Interviewer: The target is the cell cycle regulator GcrA from Pseudomonadota, with this sequence: MQSTWPLVKRWTAEEHHRLKTLAESGMRADEIAATLSRSEKAVRARAWQHGITLKLLAPKPGPPKRVHVKTR

The starting binder is an antibody Fv: VH: EVQLVQSGAEVKKPGASVKVSCKASGYSITTYGTHWVRQAPGQGLEWIGGISLHYDLIVYRRKFQGRVTMTADTSTSTVYMELSSLRSEDTAVYYCARQGGRVPFDVWGQGTLVTVSS VL: DVQVTQSPSSLSASVGDRVTITCRSSQSLVDSDGNKYLSWYLHKPGKAPQLLIYEASNRASGVPDRFSGSGSGTDFTLTISSLQPEDFATYYCMQSDEFPYTFGQGTKVEIK

Folding the sequences together gives this model.
């Protein structure tokens, strides 16, 4: 059976630095995620752990309620 | 005066659920995330998970996934943790604590004793 | 998961003693800007834990000067320069570099 080890996507020092720089420039969380090839949840979790302020998407017009997505 | 006030002690049977409340005053739960930590008798501190409305995240320690639910009510400035399928080893004091920026857990609730016994 | 290990697990000391507690992490807790994701807490039975030190060396508001923290990388130290009667408690380090946040096993400081 051919297999590769599952990759644990730990944040490298370079990736972490890019996250901080992009966030400080005002880039939205979804754009940062795309730029770094990470999920939005991974970006938001890293930012929360390290106190990095993120610009999130504004709530869309319409009903004010949103579906809360759990992180595993 | 920044404060976290938790609901009172609970006695539960195995298999039941418990829902602990944590009411914040003096700050916004939309700015500071809220974490839950427990201490079983004779044991150390154990992180359970946290909820952040700012980051739109709920995170659970893996051992609790499937049994724990964290929610928030901004109109009452209250965060909740519900733990289901209780076992005797879930007997502990449960604390809520806030995190702001890189300063973790600067304010704690007073603790809620949950006792699980037959 | 990042593991943090405290040493010693317990100690006995007299009022006025200098007390040192160490915390070792299974990986570096320092980011590219030099921020250090290690904090120290004091916990007494029947009371909530109290933050003493954050970012390895910063005293939290209201914490007396006798408490100091130091260290970087994987090795961190809490020092109490002159132990007072109110300092008999269990002390915990915690890493907040990544989820799950993890505590050391605790160090119980008892009066001799």

Where do they meet?

Designer: Mostly on the target's helices. With each chain numbered sequentially, the heavy chain gathers around target Trp48, while the light chain reaches target Arg10, Lys20 and His50, among others. All structures and outcomes here are predictions from a structural model, plausible but not verified by measurement.

Interviewer: What does heavy-chain Y55N with light-chain Y37T do?

Designer: Predicted binding is reduced. Heavy-chain Tyr55 lies against target Ala47, Trp48 and Leu54 and hydrogen-bonds to the target's Ile52 backbone. Asparagine keeps only Trp48 of these, adding a backbone bond to target Arg44. Light-chain Thr37 loses the tyrosine's hydrogen bond to target His50. Either missing ring could be responsible. The template, meaning the best design so far, stays the same.

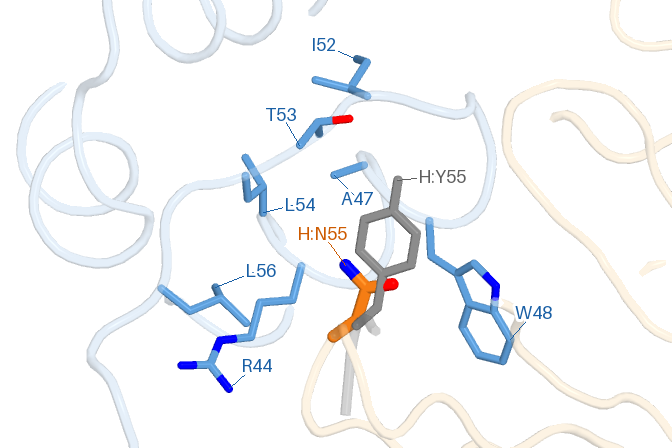
Heavy-chain Y55N, with the old side chain gray, the new one orange, and target residues including Arg44, Trp48 and Ile52 blue. Here and below, any dashes link polar atoms that lie close in one sampled model; the text follows the consensus of the predictions, so the two can differ.

Interviewer: And heavy-chain S52W?

Designer: It is expected to hurt badly. Ser52, in CDR-H2, touches target Trp48, and with tryptophan there the complex cannot be placed reliably. Such a large ring may not fit.

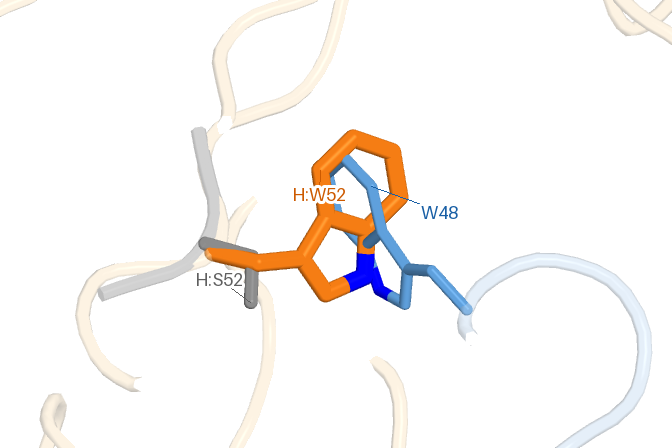
Heavy-chain S52W laid onto the earlier design's pose, beside target Trp48.

Interviewer: What about heavy-chain L57Q with light-chain D97H?

Designer: That pair greatly underperforms in silico. Heavy-chain Leu57 rests against target Lys41, Arg44, Ala45 and Trp48, and light-chain Asp97 hydrogen-bonds to target Arg46 and His50. The variant has no dependable pose, so I can only suspect the loss of a hydrophobic surface, or of an acid near arginine.

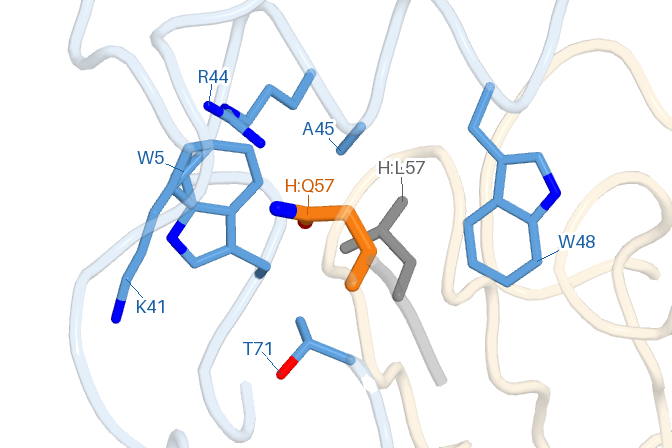
Heavy-chain L57Q with target Lys41, Arg44, Ala45 and Trp48.

Interviewer: How does heavy-chain S52N/H54Y fare?

Designer: Predicted affinity is higher, and this becomes the template. Heavy-chain His54 only grazes a target loop, whereas tyrosine hydrogen-bonds to the backbone of that loop's Leu54 and leans on its Leu56. Neighbouring heavy-chain Tyr55 gains the same contacts, and Asn52 keeps serine's contact with target Trp48. Contacts with target His68 and Lys70 fall away. A closer hold on the loop may explain the gain, but neither change is isolated.

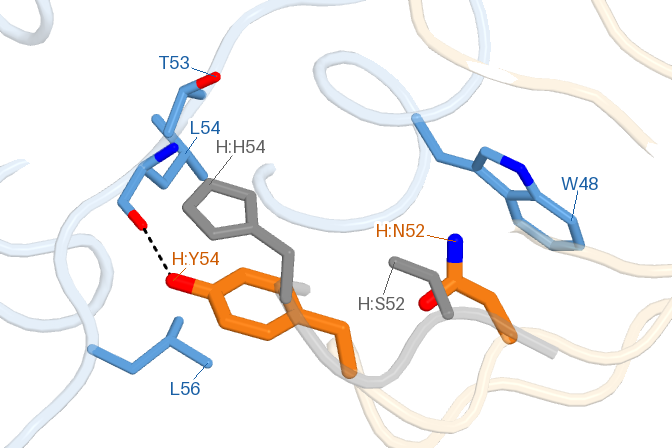
Heavy-chain S52N/H54Y with target Trp48, Thr53, Leu54 and Leu56.

Interviewer: What happens with heavy-chain G100F?

Designer: The modelled interaction gets stronger, so the template takes it up. Neither residue at this CDR-H3 position steadily touches the target. However, the pose shifts, and heavy-chain Gln99 gains hydrogen bonds to the backbone of target Trp48 and Gln49. Replacing a flexible glycine may help position its neighbour.

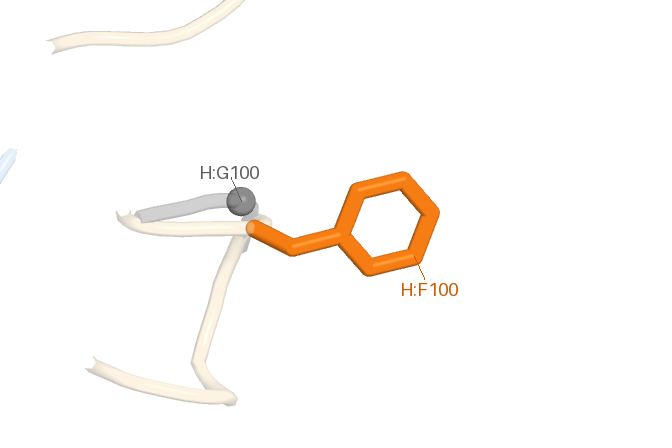
Heavy-chain G100F, with the old binder laid onto the new pose and no target residue near enough to draw.

Interviewer: And heavy-chain N52I?

Designer: Predicted binding is sharply reduced. Asparagine sits against target Trp48, while the isoleucine variant finds no trustworthy placement. Branching close to the backbone may be awkward here.

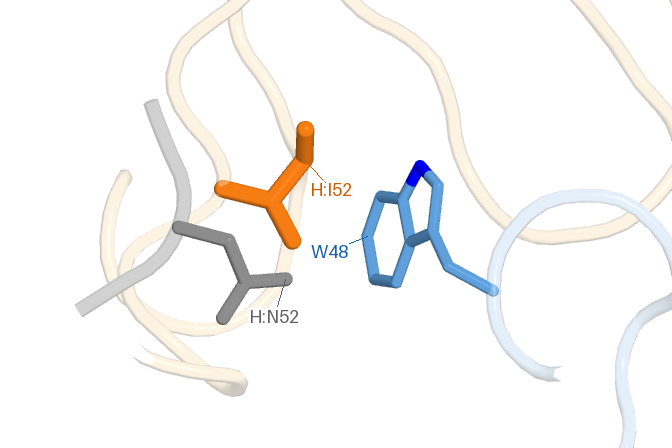
Heavy-chain N52I beside target Trp48.

Interviewer: What does light-chain S32D do?

Designer: Predicted binding is essentially unchanged, and the template keeps serine. In CDR-L1, aspartate retains serine's contact with target His17, adds a hydrogen bond to it and forms a salt bridge with target Lys20. Meanwhile light-chain Glu98 loses its bridge to target Arg10, perhaps cancelling the gain.

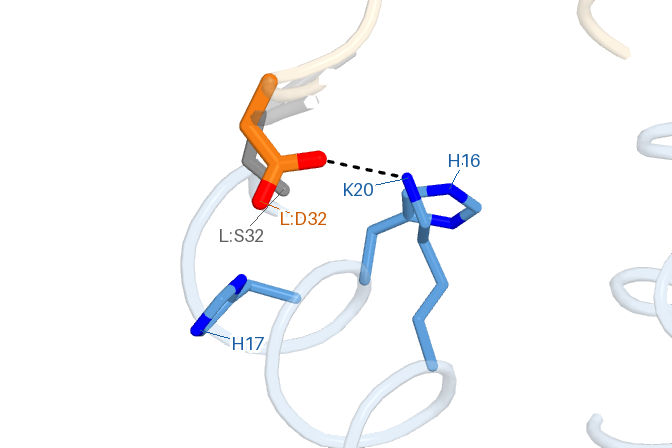
Light-chain S32D with target His16, His17 and Lys20.

Interviewer: How about heavy-chain N52L?

Designer: It underperforms in silico. Leucine still touches target Trp48, but the pose moves, and heavy-chain Tyr54 and Gln99 lose their bonds to the backbone of target Leu54 and Gln49, respectively. Leucine is only a little larger than asparagine, so polarity or exact shape probably matters too.

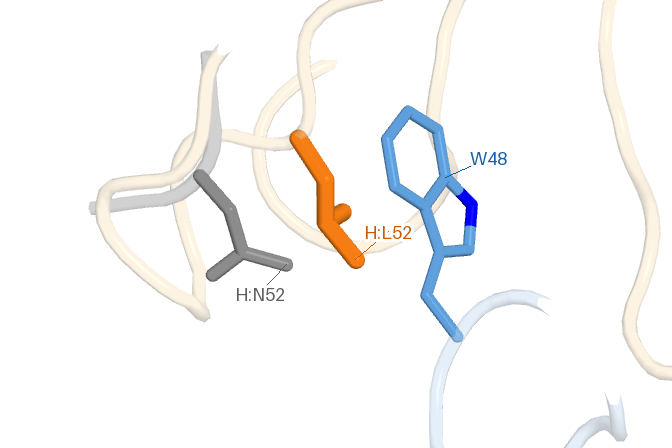
Heavy-chain N52L beside target Trp48.

Interviewer: What comes of heavy-chain Y55E with light-chain D33W?

Designer: Predicted affinity is much lower. Heavy-chain Glu55 holds only target Arg44, giving up tyrosine's contacts with target Ala47, Trp48 and the following loop. Light-chain Trp33 touches target His17 and Lys20 but cannot replace aspartate's salt bridge to that lysine. The pose also shifts. A charge facing a hydrophobic patch and a missing charge pair could both contribute.

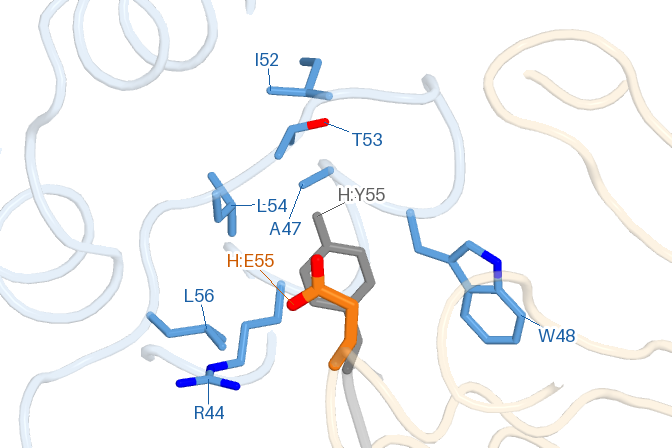
Heavy-chain Y55E with target Arg44, Ala47, Trp48, Leu54 and Leu56.

Interviewer: And heavy-chain I58T with light-chain Y101F?

Designer: This pair is expected to help, and both join the template. Heavy-chain position 58 has no steady target contact before or after, and either ring at light-chain position 101 meets target Gln49. Elsewhere, heavy-chain Tyr54 reaches target Thr53, heavy-chain Gln99 trades its bond to the target's Gln49 backbone for another to Trp48, and heavy-chain Arg102 leaves target His50. The benefit seems indirect, and I cannot assign it to either change.

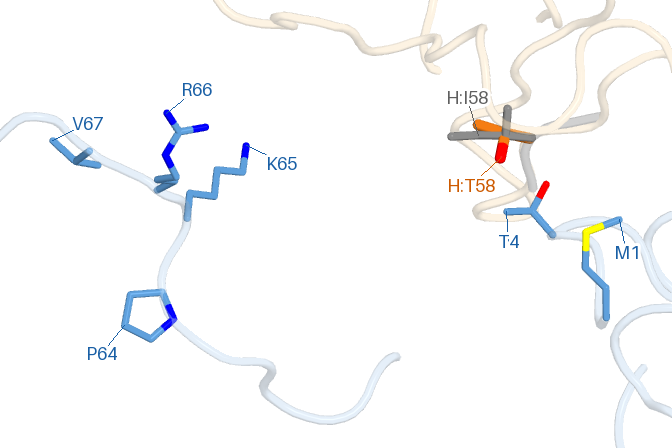
Heavy-chain I58T with target Met1, Thr4 and Pro64 through Val67.

Interviewer: What about heavy-chain Y55Q/G101N?

Designer: The modelled interaction gets far weaker. Gln55 keeps the backbone bond to target Arg44, which needs no particular side chain, but loses everything else tyrosine provides. Asn101, like glycine, hardly reaches target Gly51, so the lost ring is the likelier cause.

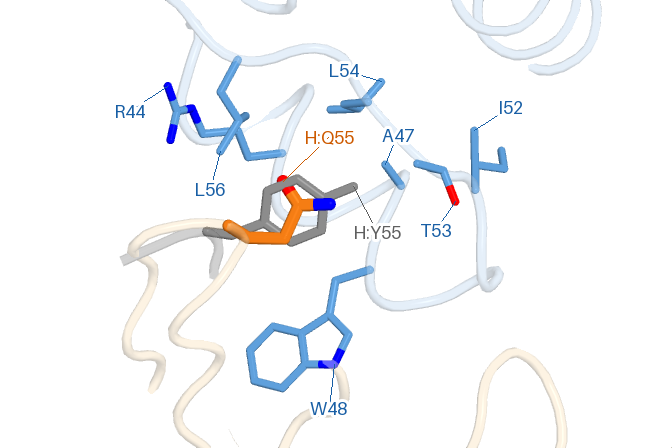
Heavy-chain Y55Q with target Arg44, Trp48, Ile52 and Leu54.

Interviewer: How does heavy-chain N52S with light-chain S96D turn out?

Designer: It underperforms by a wide margin in silico. Heavy-chain Ser52 still meets target Trp48, and light-chain position 96 only skims target Gln49 either way. Heavy-chain Tyr54 slips off target Thr53, and light-chain Ser32 no longer nestles against target His17. These modest differences hardly explain so large a drop.

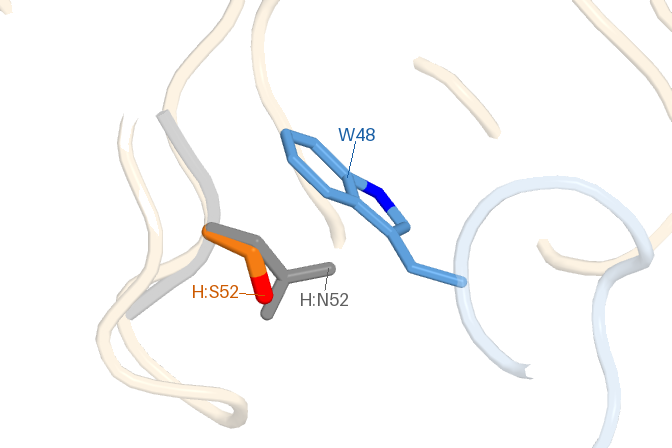
Heavy-chain N52S beside target Trp48.

Interviewer: And heavy-chain N52A alone?

Designer: Predicted binding is greatly reduced. Alanine also touches target Trp48, and only the contact between heavy-chain Tyr54 and target Thr53 goes. This trial isolates asparagine's value, although the contacts say little about why. Its amide may support the shape of CDR-H2.

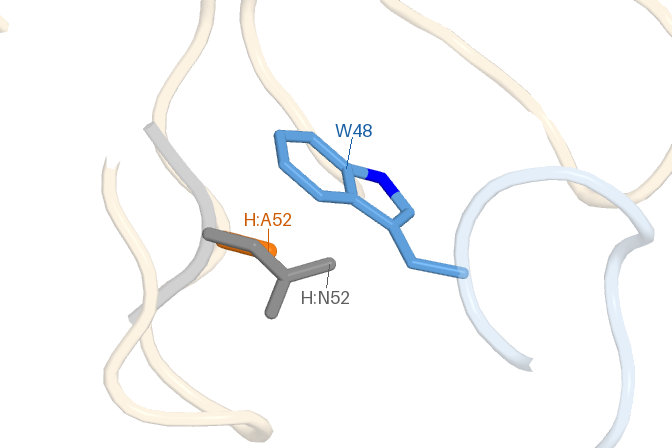
Heavy-chain N52A beside target Trp48.

Interviewer: What does heavy-chain Y55F/G101F do?

Designer: Predicted affinity is lower. Phe55 preserves the ring contacts but, lacking a hydroxyl, loses the bonds to the backbone of target Ile52 and Leu54. Heavy-chain Phe101 merely brushes target Gly51 and Thr53, and heavy-chain Tyr54 loses that threonine. The hydroxyl probably matters, though the second change clouds the comparison.

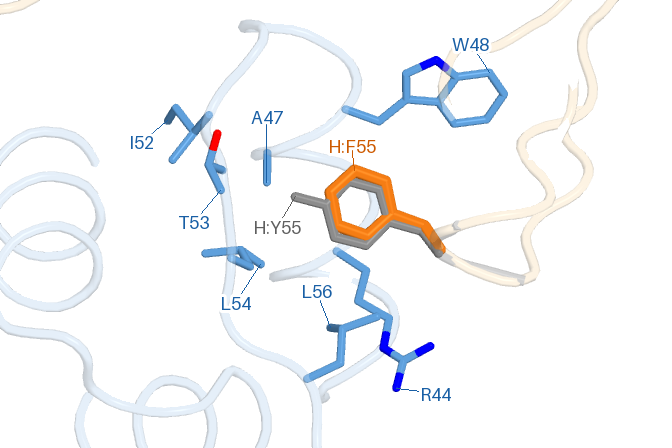
Heavy-chain Y55F with target Trp48, Ile52, Leu54 and Leu56.

Interviewer: How about heavy-chain N52F with light-chain Y37N?

Designer: Together they are expected to hurt severely. Heavy-chain Phe52 maintains contact with target Trp48, but light-chain Asn37 scarcely reaches target His50, which tyrosine both covers and hydrogen-bonds. Target Lys20 also loses its salt bridge with light-chain Asp31 and ends up near the like charge of heavy-chain Arg102. Either change could drive the decline.

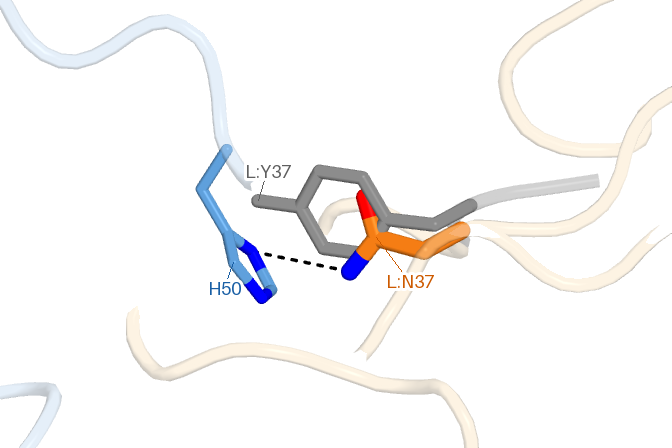
Light-chain Y37N beside target His50.

Interviewer: And heavy-chain Y54F/L57G?

Designer: The modelled interaction becomes much weaker. Phe54 keeps target Leu56 but loses target Thr53 and the bond to the target's Leu54 backbone. Gly57 gives up leucine's broad contact with the target helix, leaving a glancing touch on its Trp48. Both losses plausibly count.

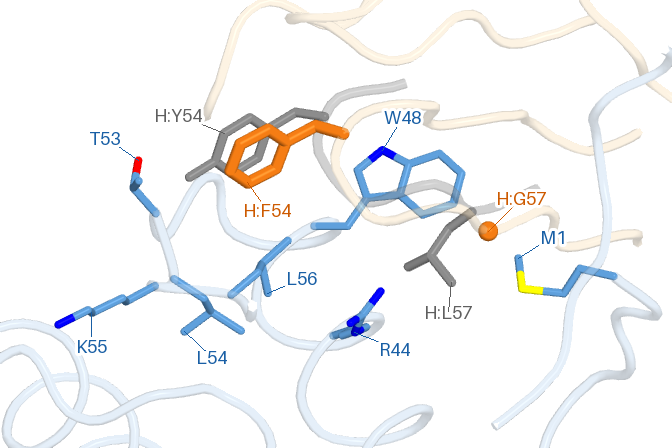
Heavy-chain Y54F/L57G with target Arg44, Trp48, Thr53, Leu54 and Leu56.

Interviewer: What about heavy-chain N52S with light-chain S32D?

Designer: Predicted binding is reduced. Light-chain Asp32 keeps a hydrogen bond to target His17, though it sits less snugly there, and pairs with target Lys20. Heavy-chain Ser52 still touches target Trp48, but heavy-chain Tyr54 and Tyr55 lose part of their hold on the target loop. Since S32D alone is neutral on an earlier template, I suspect N52S.

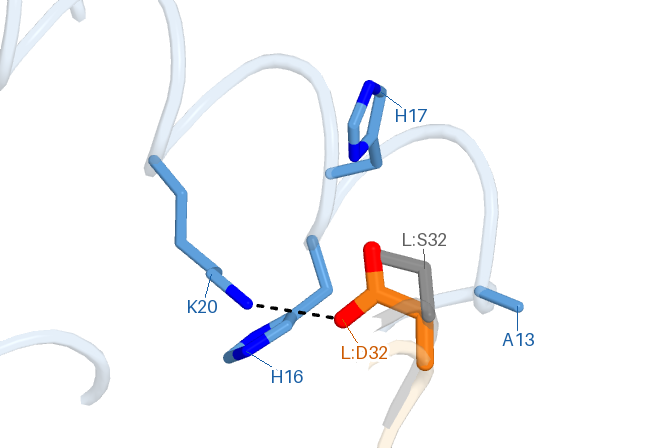
Light-chain S32D with target Ala13, His16, His17 and Lys20.

Interviewer: Which design comes out best overall?

Designer: The one with heavy-chain S52N/H54Y/I58T/G100F and light-chain Y101F: VH: EVQLVQSGAEVKKPGASVKVSCKASGYSITTYGTHWVRQAPGQGLEWIGGINLYYDLTVYRRKFQGRVTMTADTSTSTVYMELSSLRSEDTAVYYCARQFGRVPFDVWGQGTLVTVSS VL: DVQVTQSPSSLSASVGDRVTITCRSSQSLVDSDGNKYLSWYLHKPGKAPQLLIYEASNRASGVPDRFSGSGSGTDFTLTISSLQPEDFATYYCMQSDEFPFTFGQGTKVEIK

It far outperforms the starting design in silico, and its interface is predicted with confidence.

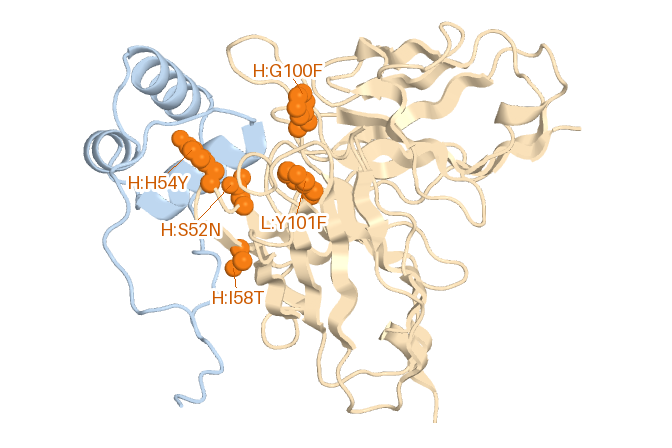
The whole final complex, with the target pale blue, the binder pale orange and side chains that differ from the start as orange spheres.

Interviewer: So what does this target want from a binder?

Designer: The predictions favor a CDR-H2 fitted to target Trp48 and the loop after it. On the heavy chain, that means tyrosines at 54 and 55, with rings for hydrophobic contact and hydroxyls for the target backbone, leucine at 57 along the helix, and asparagine at 52. Heavy-chain Phe100 appears to help indirectly, through its neighbour Gln99.

On the light chain, they favor Tyr37 against target His50, and the best design keeps acids opposite the target's positive charges: Asp31 and Asp33 for Lys20, Asp97 for Arg46, and Glu98 for Arg10. An extra acid at light-chain 32 brings no predicted gain.

They argue against smaller or hydrophobic replacements for heavy-chain Asn52. They also disfavor replacing heavy-chain Leu57, or stripping rings or hydroxyls from the hydrogen-bonding tyrosines, although that evidence comes from paired changes.